Mutating an antibody Fv against the heme-degrading monooxygenase HmoA

Target, HmoA from Actinomycetes: MILEVALIDIRPGEEEAFAAAYRKAHPIVRGTPGFRSIRMTRGVESPSRFVLLVEWDSVEAHLENFRASERFNEWRGLIGQYFAGPPLVEHFTDVPTDA

Starting Fv: VH: QVQLVQSGAEVKKPGASVKVSCKAFGYTYDAALIHWVRQAPGQGLEWVGWILLLTGMTNYAQKFQGRVTMTRDTSISTAYMELSRLRSDDTAVYYCARVPLTRPEEIIWGQGTMVTVSS VL: DIQMTQSPSSVSASVGDRVTIACRASESIGKLVNWYQQRPGKAPQLLIYAASFLASGVPSRFSGSGSGTDFTLTINSLQPEDFATYYCQQLYKAPYTFGGGTKLEIK

The predicted pose of the binder on its target:
Amino acid sequence: MILEVALIDIRPGEEEAFAAAYRKAHPIVRGTPGFRSIRMTRGVESPSRFVLLVEWDSVEAHLENFRASERFNEWRGLIGQYFAGPPLVEHFTDVPTDA
Amino acid sequence: QVQLVQSGAEVKKPGASVKVSCKAFGYTYDAALIHWVRQAPGQGLEWVGWILLLTGMTNYAQKFQGRVTMTRDTSISTAYMELSRLRSDDTAVYYCARVPLTRPEEIIWGQGTMVTVSS
Amino acid sequence: DIQMTQSPSSVSASVGDRVTIACRASESIGKLVNWYQQRPGKAPQLLIYAASFLASGVPSRFSGSGSGTDFTLTINSLQPEDFATYYCQQLYKAPYTFGGGTKLEIK
């Protein structure tokens, strides 16, 4: 299980339009093989900054089934116009809390 | 910093095959596509296809389907493009380009490989 | 396939001039356009991605704009190193087609 984290800076004044576009677009991500969960969050200190959190079965599922596919092109075509710059996208695993 | 180094120029006869290599040097990881793009002399750029380094999944332009095969060997950081049943209009410079899937703006190009098909 | 129609095919201009190059997609592609510069005998290099974002190290005299089907690359105050061929590429749907190119020549 892999957590994708995308840090997305939005042009000031376009946050509500971005959020509306995300609501229309997120089914594309949800319909992807290997998808587990999605959560879009908005900065409290920096309201134009968003963090997208997506759980995938694996890095391969994210990259092959989504990022390398026409699903990604459709997704980016709907939400990408609002970006202030390229999102920072990385993958994470849990840090165990029991020794 | 990553660099892509392609194999040397090739001269082939019609009906033959060519296999071009594209080796990555420097820090790399498999979360990238290798695109192949060709340019006939004096002409524009033409997309051939890509290979996902991580899984080996490919996507070819329909024009090349059945004649092109893209492969990779991740142990030596090398991608390959093989084009079969060569024709004179396959004469072109063949470029590889590495596109990190999470940072596609960090695209890096190989130097190109001239493939000449003549009788 | 999505056709990318690029115009003009060539431009003759002087150092210091402002040049605009157009690219039209045969269907709506959002902002999924890259622009490349290619010098003779060299591989293409990325200038603009997602229609309007400058690639790293690209001078601010380059800018891109457009959405949907109509896109432009603008070069303000041309420099000697800007004389090259420029290509647009759509990234919406495979095959990821290029425009025919615009050769920018010194006048």

The site lies mainly on helices between target E60 and Q81, with an adjoining loop from F83 to P86 and strand residues L88, V89 and H91. Binder residues are labelled heavy or light and are numbered sequentially along each chain, not by an antibody scheme. All structures and outcomes here come from prediction, and none is measured in a lab. Each step is compared with the baseline, the best design so far. At first that is the starting Fv, which has no reliable placement on the target.

1. Q: What happens with heavy L52->Y / light Y49->R? A: The pair ranks lower and is dropped. It puts a larger, aromatic side chain in CDR-H2 and trades a light framework ring for a positive charge. Neither version docks convincingly, so contacts cannot explain the loss, and neither mutation can be singled out.

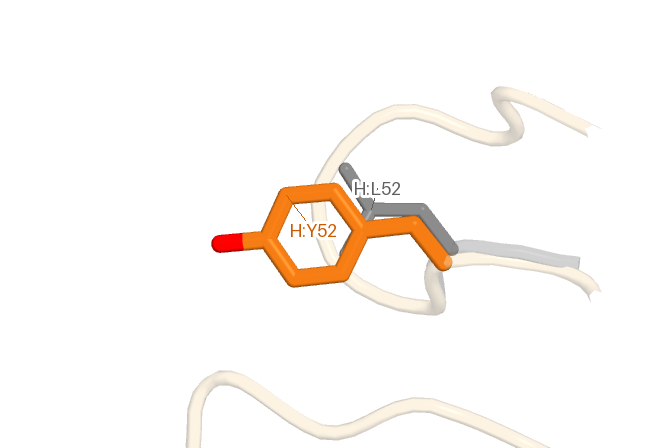
Heavy L52->Y, with the old binder laid onto the new pose, the old side chain gray and the new one orange; target residues, blue in close-ups, are too distant to draw here. In every panel, a dashed line is a polar contact in that particular model; the discussion ignores those that don't recur across predictions.

2. Q: How does heavy L54->I fare? A: Predicted binding is weaker, so leucine stays. This CDR-H2 mutation keeps size and hydrophobicity but moves the branch next to the backbone. Shape may matter here, though the uncertain placement leaves that a guess.

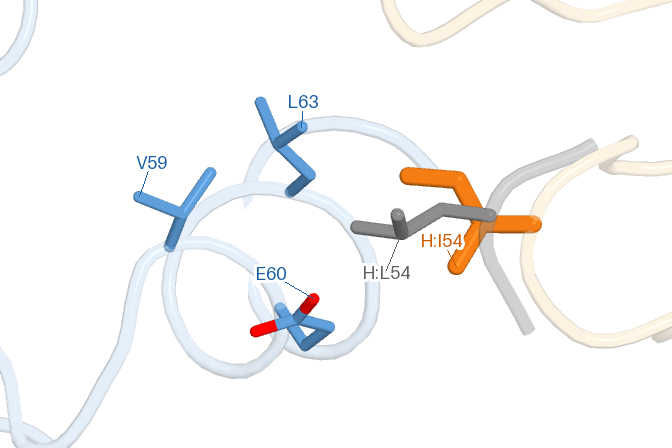
Heavy L54->I, with target V59, E60 and L63.

3. Q: What comes of heavy M57->E / light Y92->V? A: This step ranks lower, and the baseline stands. CDR-H2 gains a negative charge, while CDR-L3 loses a ring and its hydroxyl. With no dependable interface before or after, the cause is unresolved.

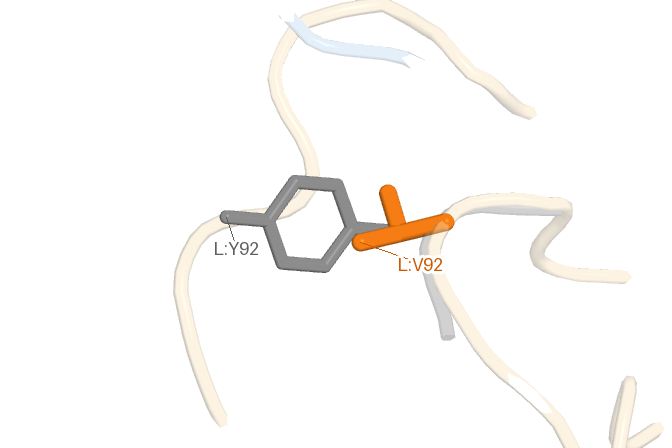
Light Y92->V, with the old binder laid onto the new pose and no target residue near enough to draw.

4. Q: What does heavy L52->H do? A: It weakens predicted binding and is set aside. A polar ring replaces an aliphatic side chain in CDR-H2. The Fv still has no settled position from which to read contacts.

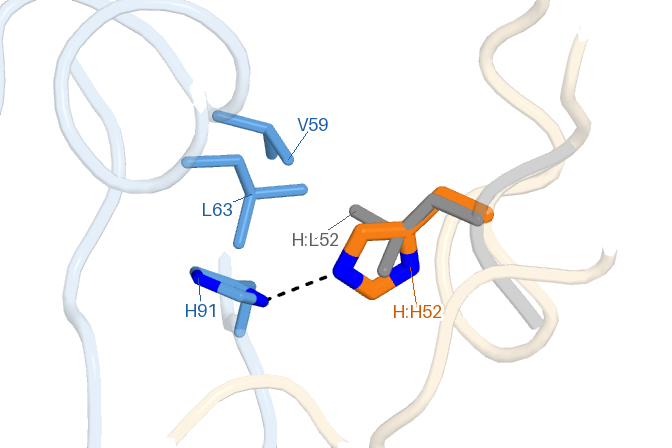
Heavy L52->H, with target V59, L63 and H91 and the old binder overlaid on the new pose.

5. Q: Where does light K93->V rank? A: Lower than the baseline, so lysine remains. A long, positively charged CDR-L3 side chain becomes short and nonpolar, but the modelled complex is too uncertain to tie the result to a target residue.

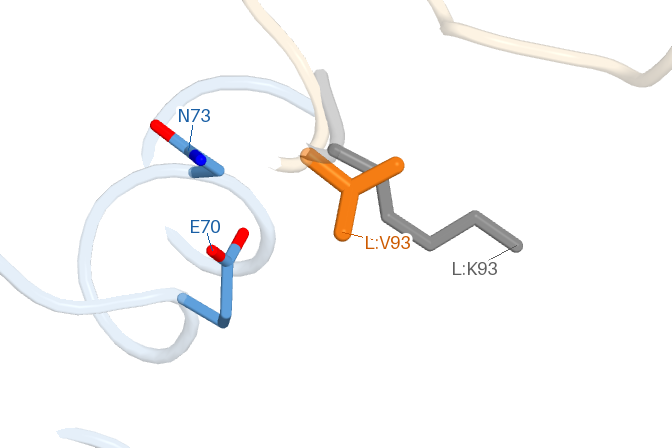
Light K93->V, with target E70 and N73.

6. Q: What is the effect of heavy E105->I / light K93->L? A: Predicted binding is weaker, and neither mutation is kept. Charged residues in CDR-H3 and CDR-L3 both turn hydrophobic. Both variants lacking light K93 rank lower, which may mean lysine is useful there, but this one carries a second mutation and has no trustworthy contacts.

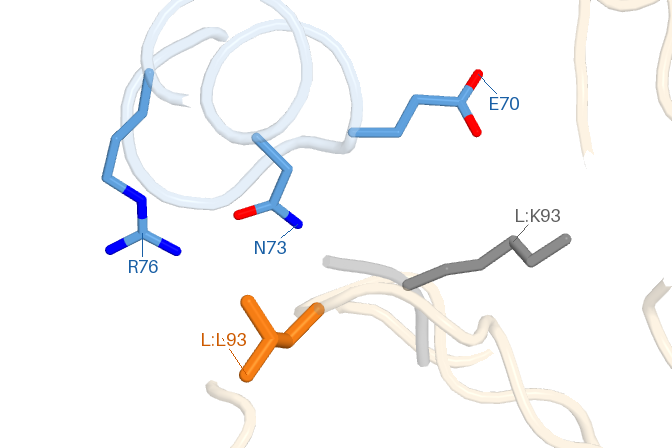
Light K93->L, with target E70, N73 and R76.

7. Q: How does heavy L52->F compare? A: It ranks lower and is discarded. Tyrosine, histidine and phenylalanine at this CDR-H2 position all appear in lower-ranked designs, tyrosine alongside another mutation. Leucine may fit better than a flat ring, although the docking is too doubtful to show why.

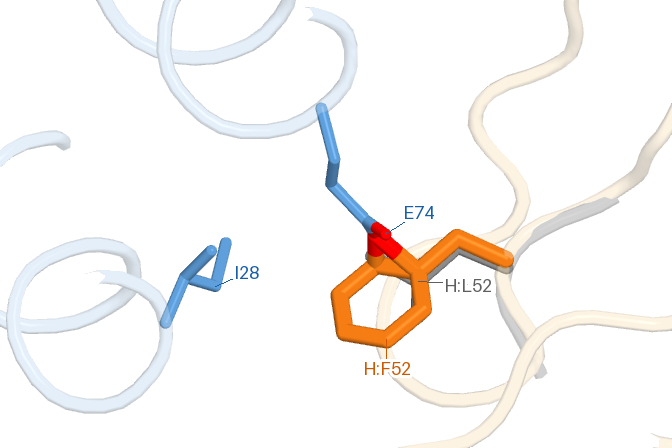
Heavy L52->F, with target I28 and E74 and the old binder laid onto the new pose.

8. Q: What follows from heavy A31->S / heavy R103->T? A: The design ranks lower, leaving the baseline unchanged. CDR-H1 gains a hydroxyl, and CDR-H3 swaps a long cation for a small neutral residue. Neither structure is reliable enough to supply a reason.

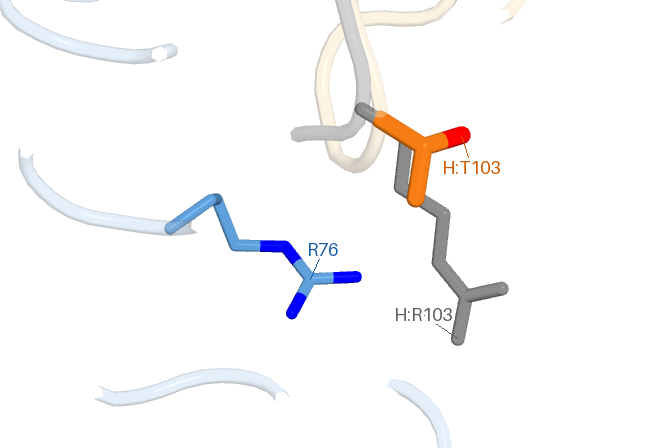
Heavy R103->T, with target R76 and the old binder overlaid on the new pose.

9. Q: What about heavy L101->D? A: Predicted binding is weaker, so leucine is retained. Aspartate puts a charge that is costly to bury at a hydrophobic CDR-H3 position. That is only a possible cause, since the binding mode remains undefined.

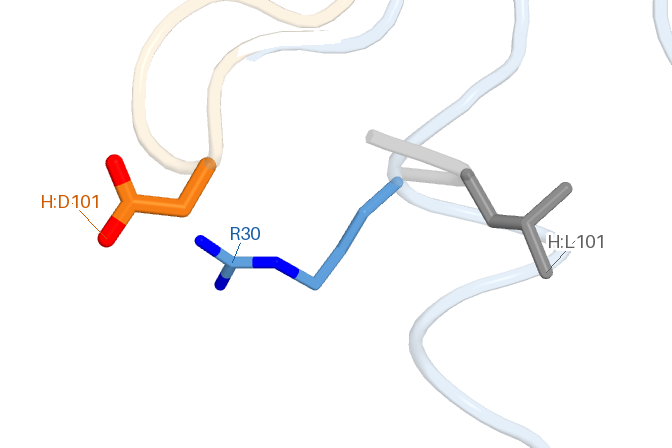
Heavy L101->D, with target R30 and the old binder laid onto the new pose.

10. Q: How do heavy T55->H / light L91->Q perform together? A: They rank lower and are not carried forward. CDR-H2 takes on a bulkier polar side chain, and a CDR-L3 leucine gives way to an amide. Again there is no firm placement to explain the result.

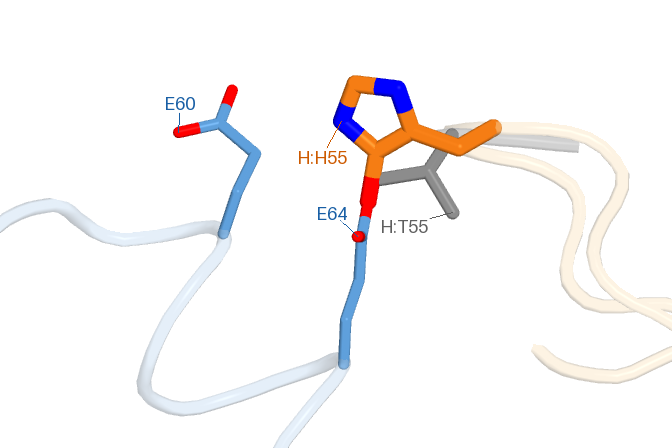
Heavy T55->H, with target E60 and E64.

11. Q: What happens with heavy T102->L? A: It ranks far higher and becomes the baseline. With threonine at this CDR-H3 position, the Fv has no reliable placement; with leucine, the side chain rests against target R67, V89 and H91. Leucine is longer and wholly nonpolar, a good match for a valine, a histidine ring and the hydrocarbon stem of an arginine. It plausibly anchors the loop between helix and strand. As the only mutation in the step, it accounts for the gain.

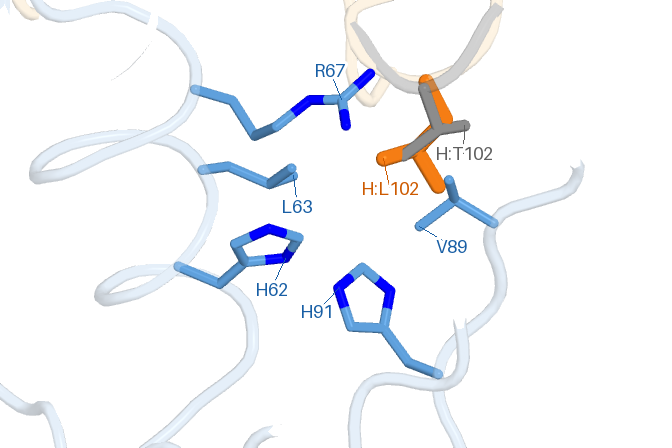
Heavy T102->L, with target H62, L63, R67, V89 and H91.

12. Q: What does light K31->Y do? A: Predicted binding is about the same, so the baseline keeps lysine. Old and new CDR-L1 side chains both lie against target Q81. The ring finds no additional partner, and the contact apparently does not need a positive charge.

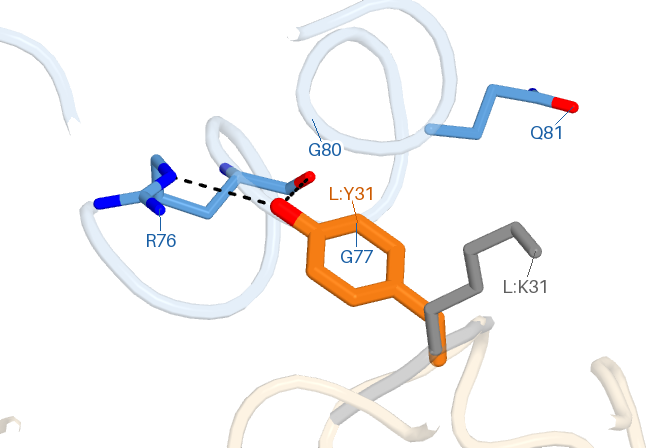
Light K31->Y, with target R76, G77, G80 and Q81.

13. Q: How does light Y96->V fare? A: It ranks lower, and tyrosine stays. This CDR-L3 tyrosine forms a hydrogen bond to target N73, whereas valine, shorter and lacking a hydroxyl, makes no lasting contact. The hydrogen bond from heavy T55 to target E64 also disappears. Losing these bonds probably explains the drop, and the second loss suggests that the effect spreads across the interface.

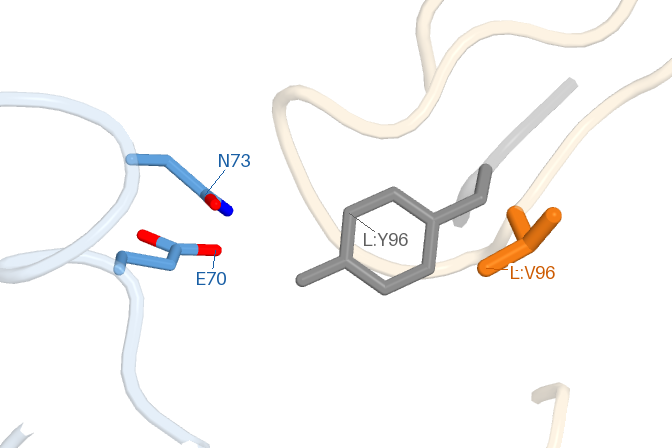
Light Y96->V, with target E70 and N73.

14. Q: What comes of heavy T55->N? A: The ranking is essentially unchanged, and the mutation is not adopted. In CDR-H2, asparagine keeps threonine's packing and hydrogen bond with target E64 but gives up target E60. Heavy L54 shifts from target E60 to L63 and E64, and heavy L102 gains a backbone hydrogen bond to target R67. Meanwhile heavy W50 loses target A68, and heavy M57 loses target E64. The gains and losses appear to cancel.

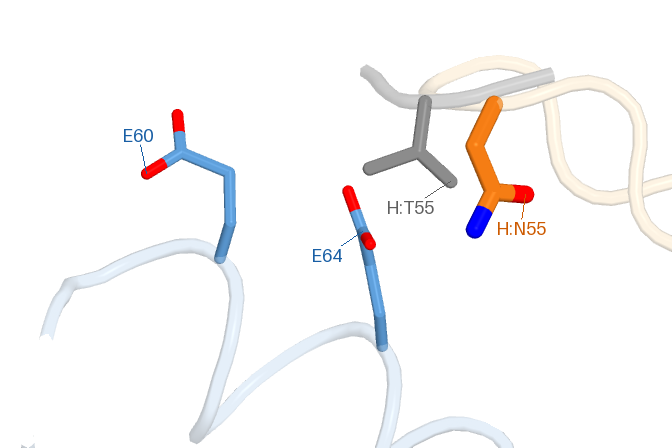
Heavy T55->N, with target E60 and E64.

15. Q: What is the effect of heavy M57->K / light K31->H? A: Predicted binding is stronger, and both mutations join the baseline. In CDR-H2, lysine touches target E64 as methionine does; its charge may suit that acidic neighbour, though no salt bridge is seen. In CDR-L1, histidine keeps the contact with target Q81 and adds G80, where the lack of a side chain can let a ring approach the helix. Elsewhere, heavy L102 gains a backbone hydrogen bond to target R67, while light Y49 loses touch with target P86. Neither mutation is tested alone, so the credit cannot be divided.

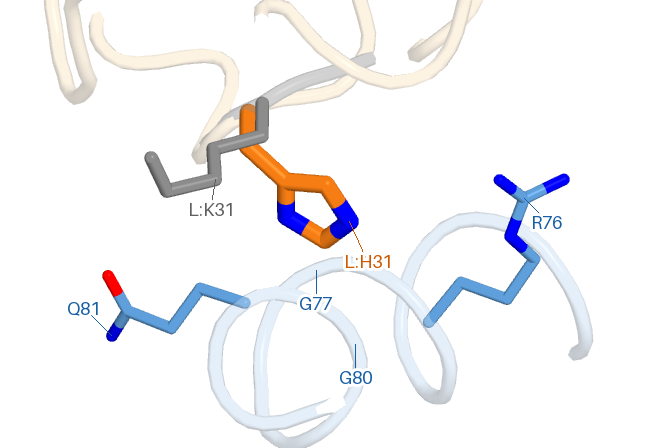
Light K31->H, with target R76, G77, G80 and Q81.

16. Q: Where does light G30->F rank? A: Higher, making this the new baseline. Glycine at this CDR-L1 position has no persistent target contact, while phenylalanine lies across target E74, G77 and L78. These residues share a helix face, and the glycine among them probably leaves room for the ring. Neighbours engage too: light H31 reaches target G77, light L91 gains a backbone hydrogen bond to target R76, and light Y92 gains a hydrogen bond to target E74. The ring seems to help seat both light loops.

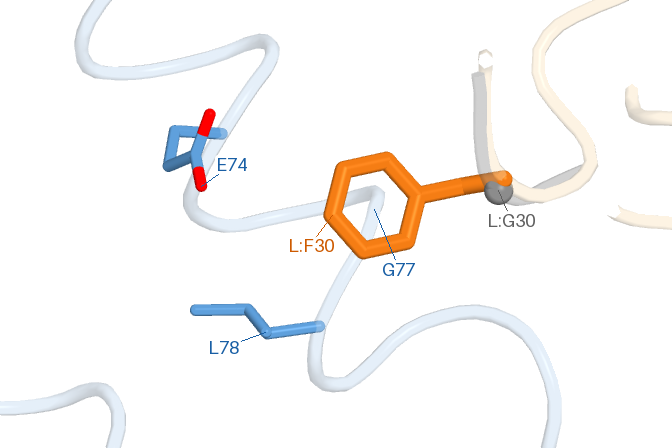
Light G30->F, with target E74, G77 and L78.

17. Q: What happens with heavy A31->E / light S52->D? A: The pair ranks about level with the baseline and is not kept. In CDR-H1, alanine only grazes target L63, whereas glutamate packs against it, as heavy L54 now does too. In CDR-L2, a serine with no regular partner becomes an aspartate that forms a salt bridge with target R11. However, light L91 loses its backbone hydrogen bond to target R76. That loss, and the cost of stripping water from the new charges, may offset the added contacts.

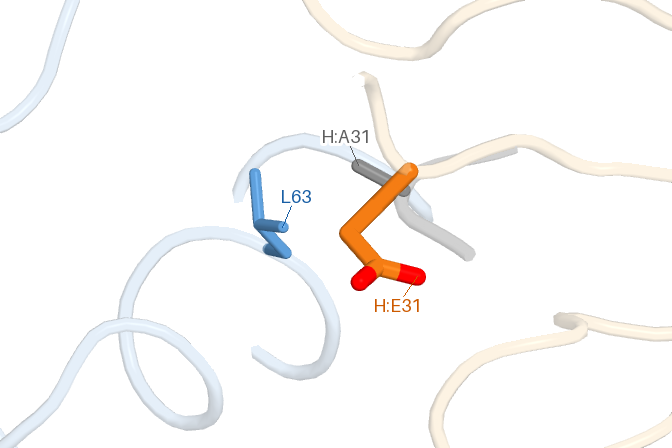
Heavy A31->E, with target L63.

The best design overall comes from step 16 and carries heavy M57->K / heavy T102->L / light G30->F / light K31->H. It ranks far higher than the start, and its interface is predicted with confidence.

Final Fv: VH: QVQLVQSGAEVKKPGASVKVSCKAFGYTYDAALIHWVRQAPGQGLEWVGWILLLTGKTNYAQKFQGRVTMTRDTSISTAYMELSRLRSDDTAVYYCARVPLLRPEEIIWGQGTMVTVSS VL: DIQMTQSPSSVSASVGDRVTIACRASESIFHLVNWYQQRPGKAPQLLIYAASFLASGVPSRFSGSGSGTDFTLTINSLQPEDFATYYCQQLYKAPYTFGGGTKLEIK

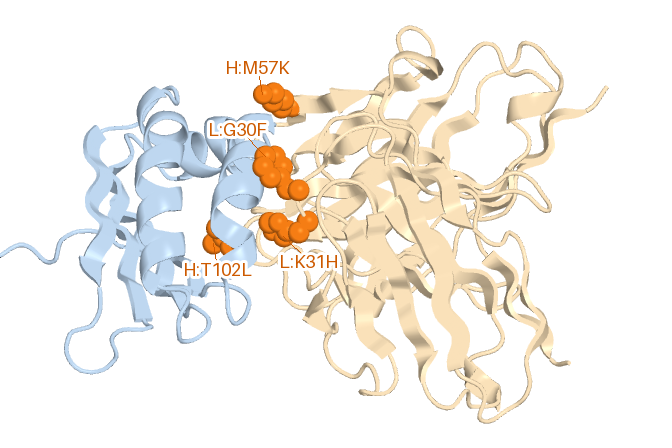
The whole final complex, with the target pale blue, the binder pale orange and the side chains that differ from the start as orange spheres.

What does HmoA want from a binder? Above all, the predictions favor hydrophobic packing from CDR-H3. Heavy L102 meets target L63, R67, V89 and H91, heavy L101 meets target L63, R67 and A68, and both make backbone hydrogen bonds to that arginine.

On the light chain, the predictions favor an aromatic ring at light 30, over target E74, G77 and L78, and a tyrosine at light 96 that can hydrogen-bond to target N73. Light L91, Y92 and A94 add hydrogen bonds along target E70 to R76. Light 31 appears more tolerant, since lysine, tyrosine and histidine all reach target Q81. Around target E60 and E64, the favored CDR-H2 has leucines at heavy 52 and 54, a small polar residue at heavy 55 and lysine at heavy 57, the last supported only together with light H31.

The predictions argue against shortening light Y96 to valine or keeping threonine at heavy 102. More tentatively, because the evidence comes from poorly placed designs, they disfavor rings at heavy 52, isoleucine at heavy 54, aspartate at heavy 101 and aliphatic replacements for light K93. Extra contacts, even a salt bridge, do not always make predicted binding stronger, so each is best weighed against what the rest of the interface gives up.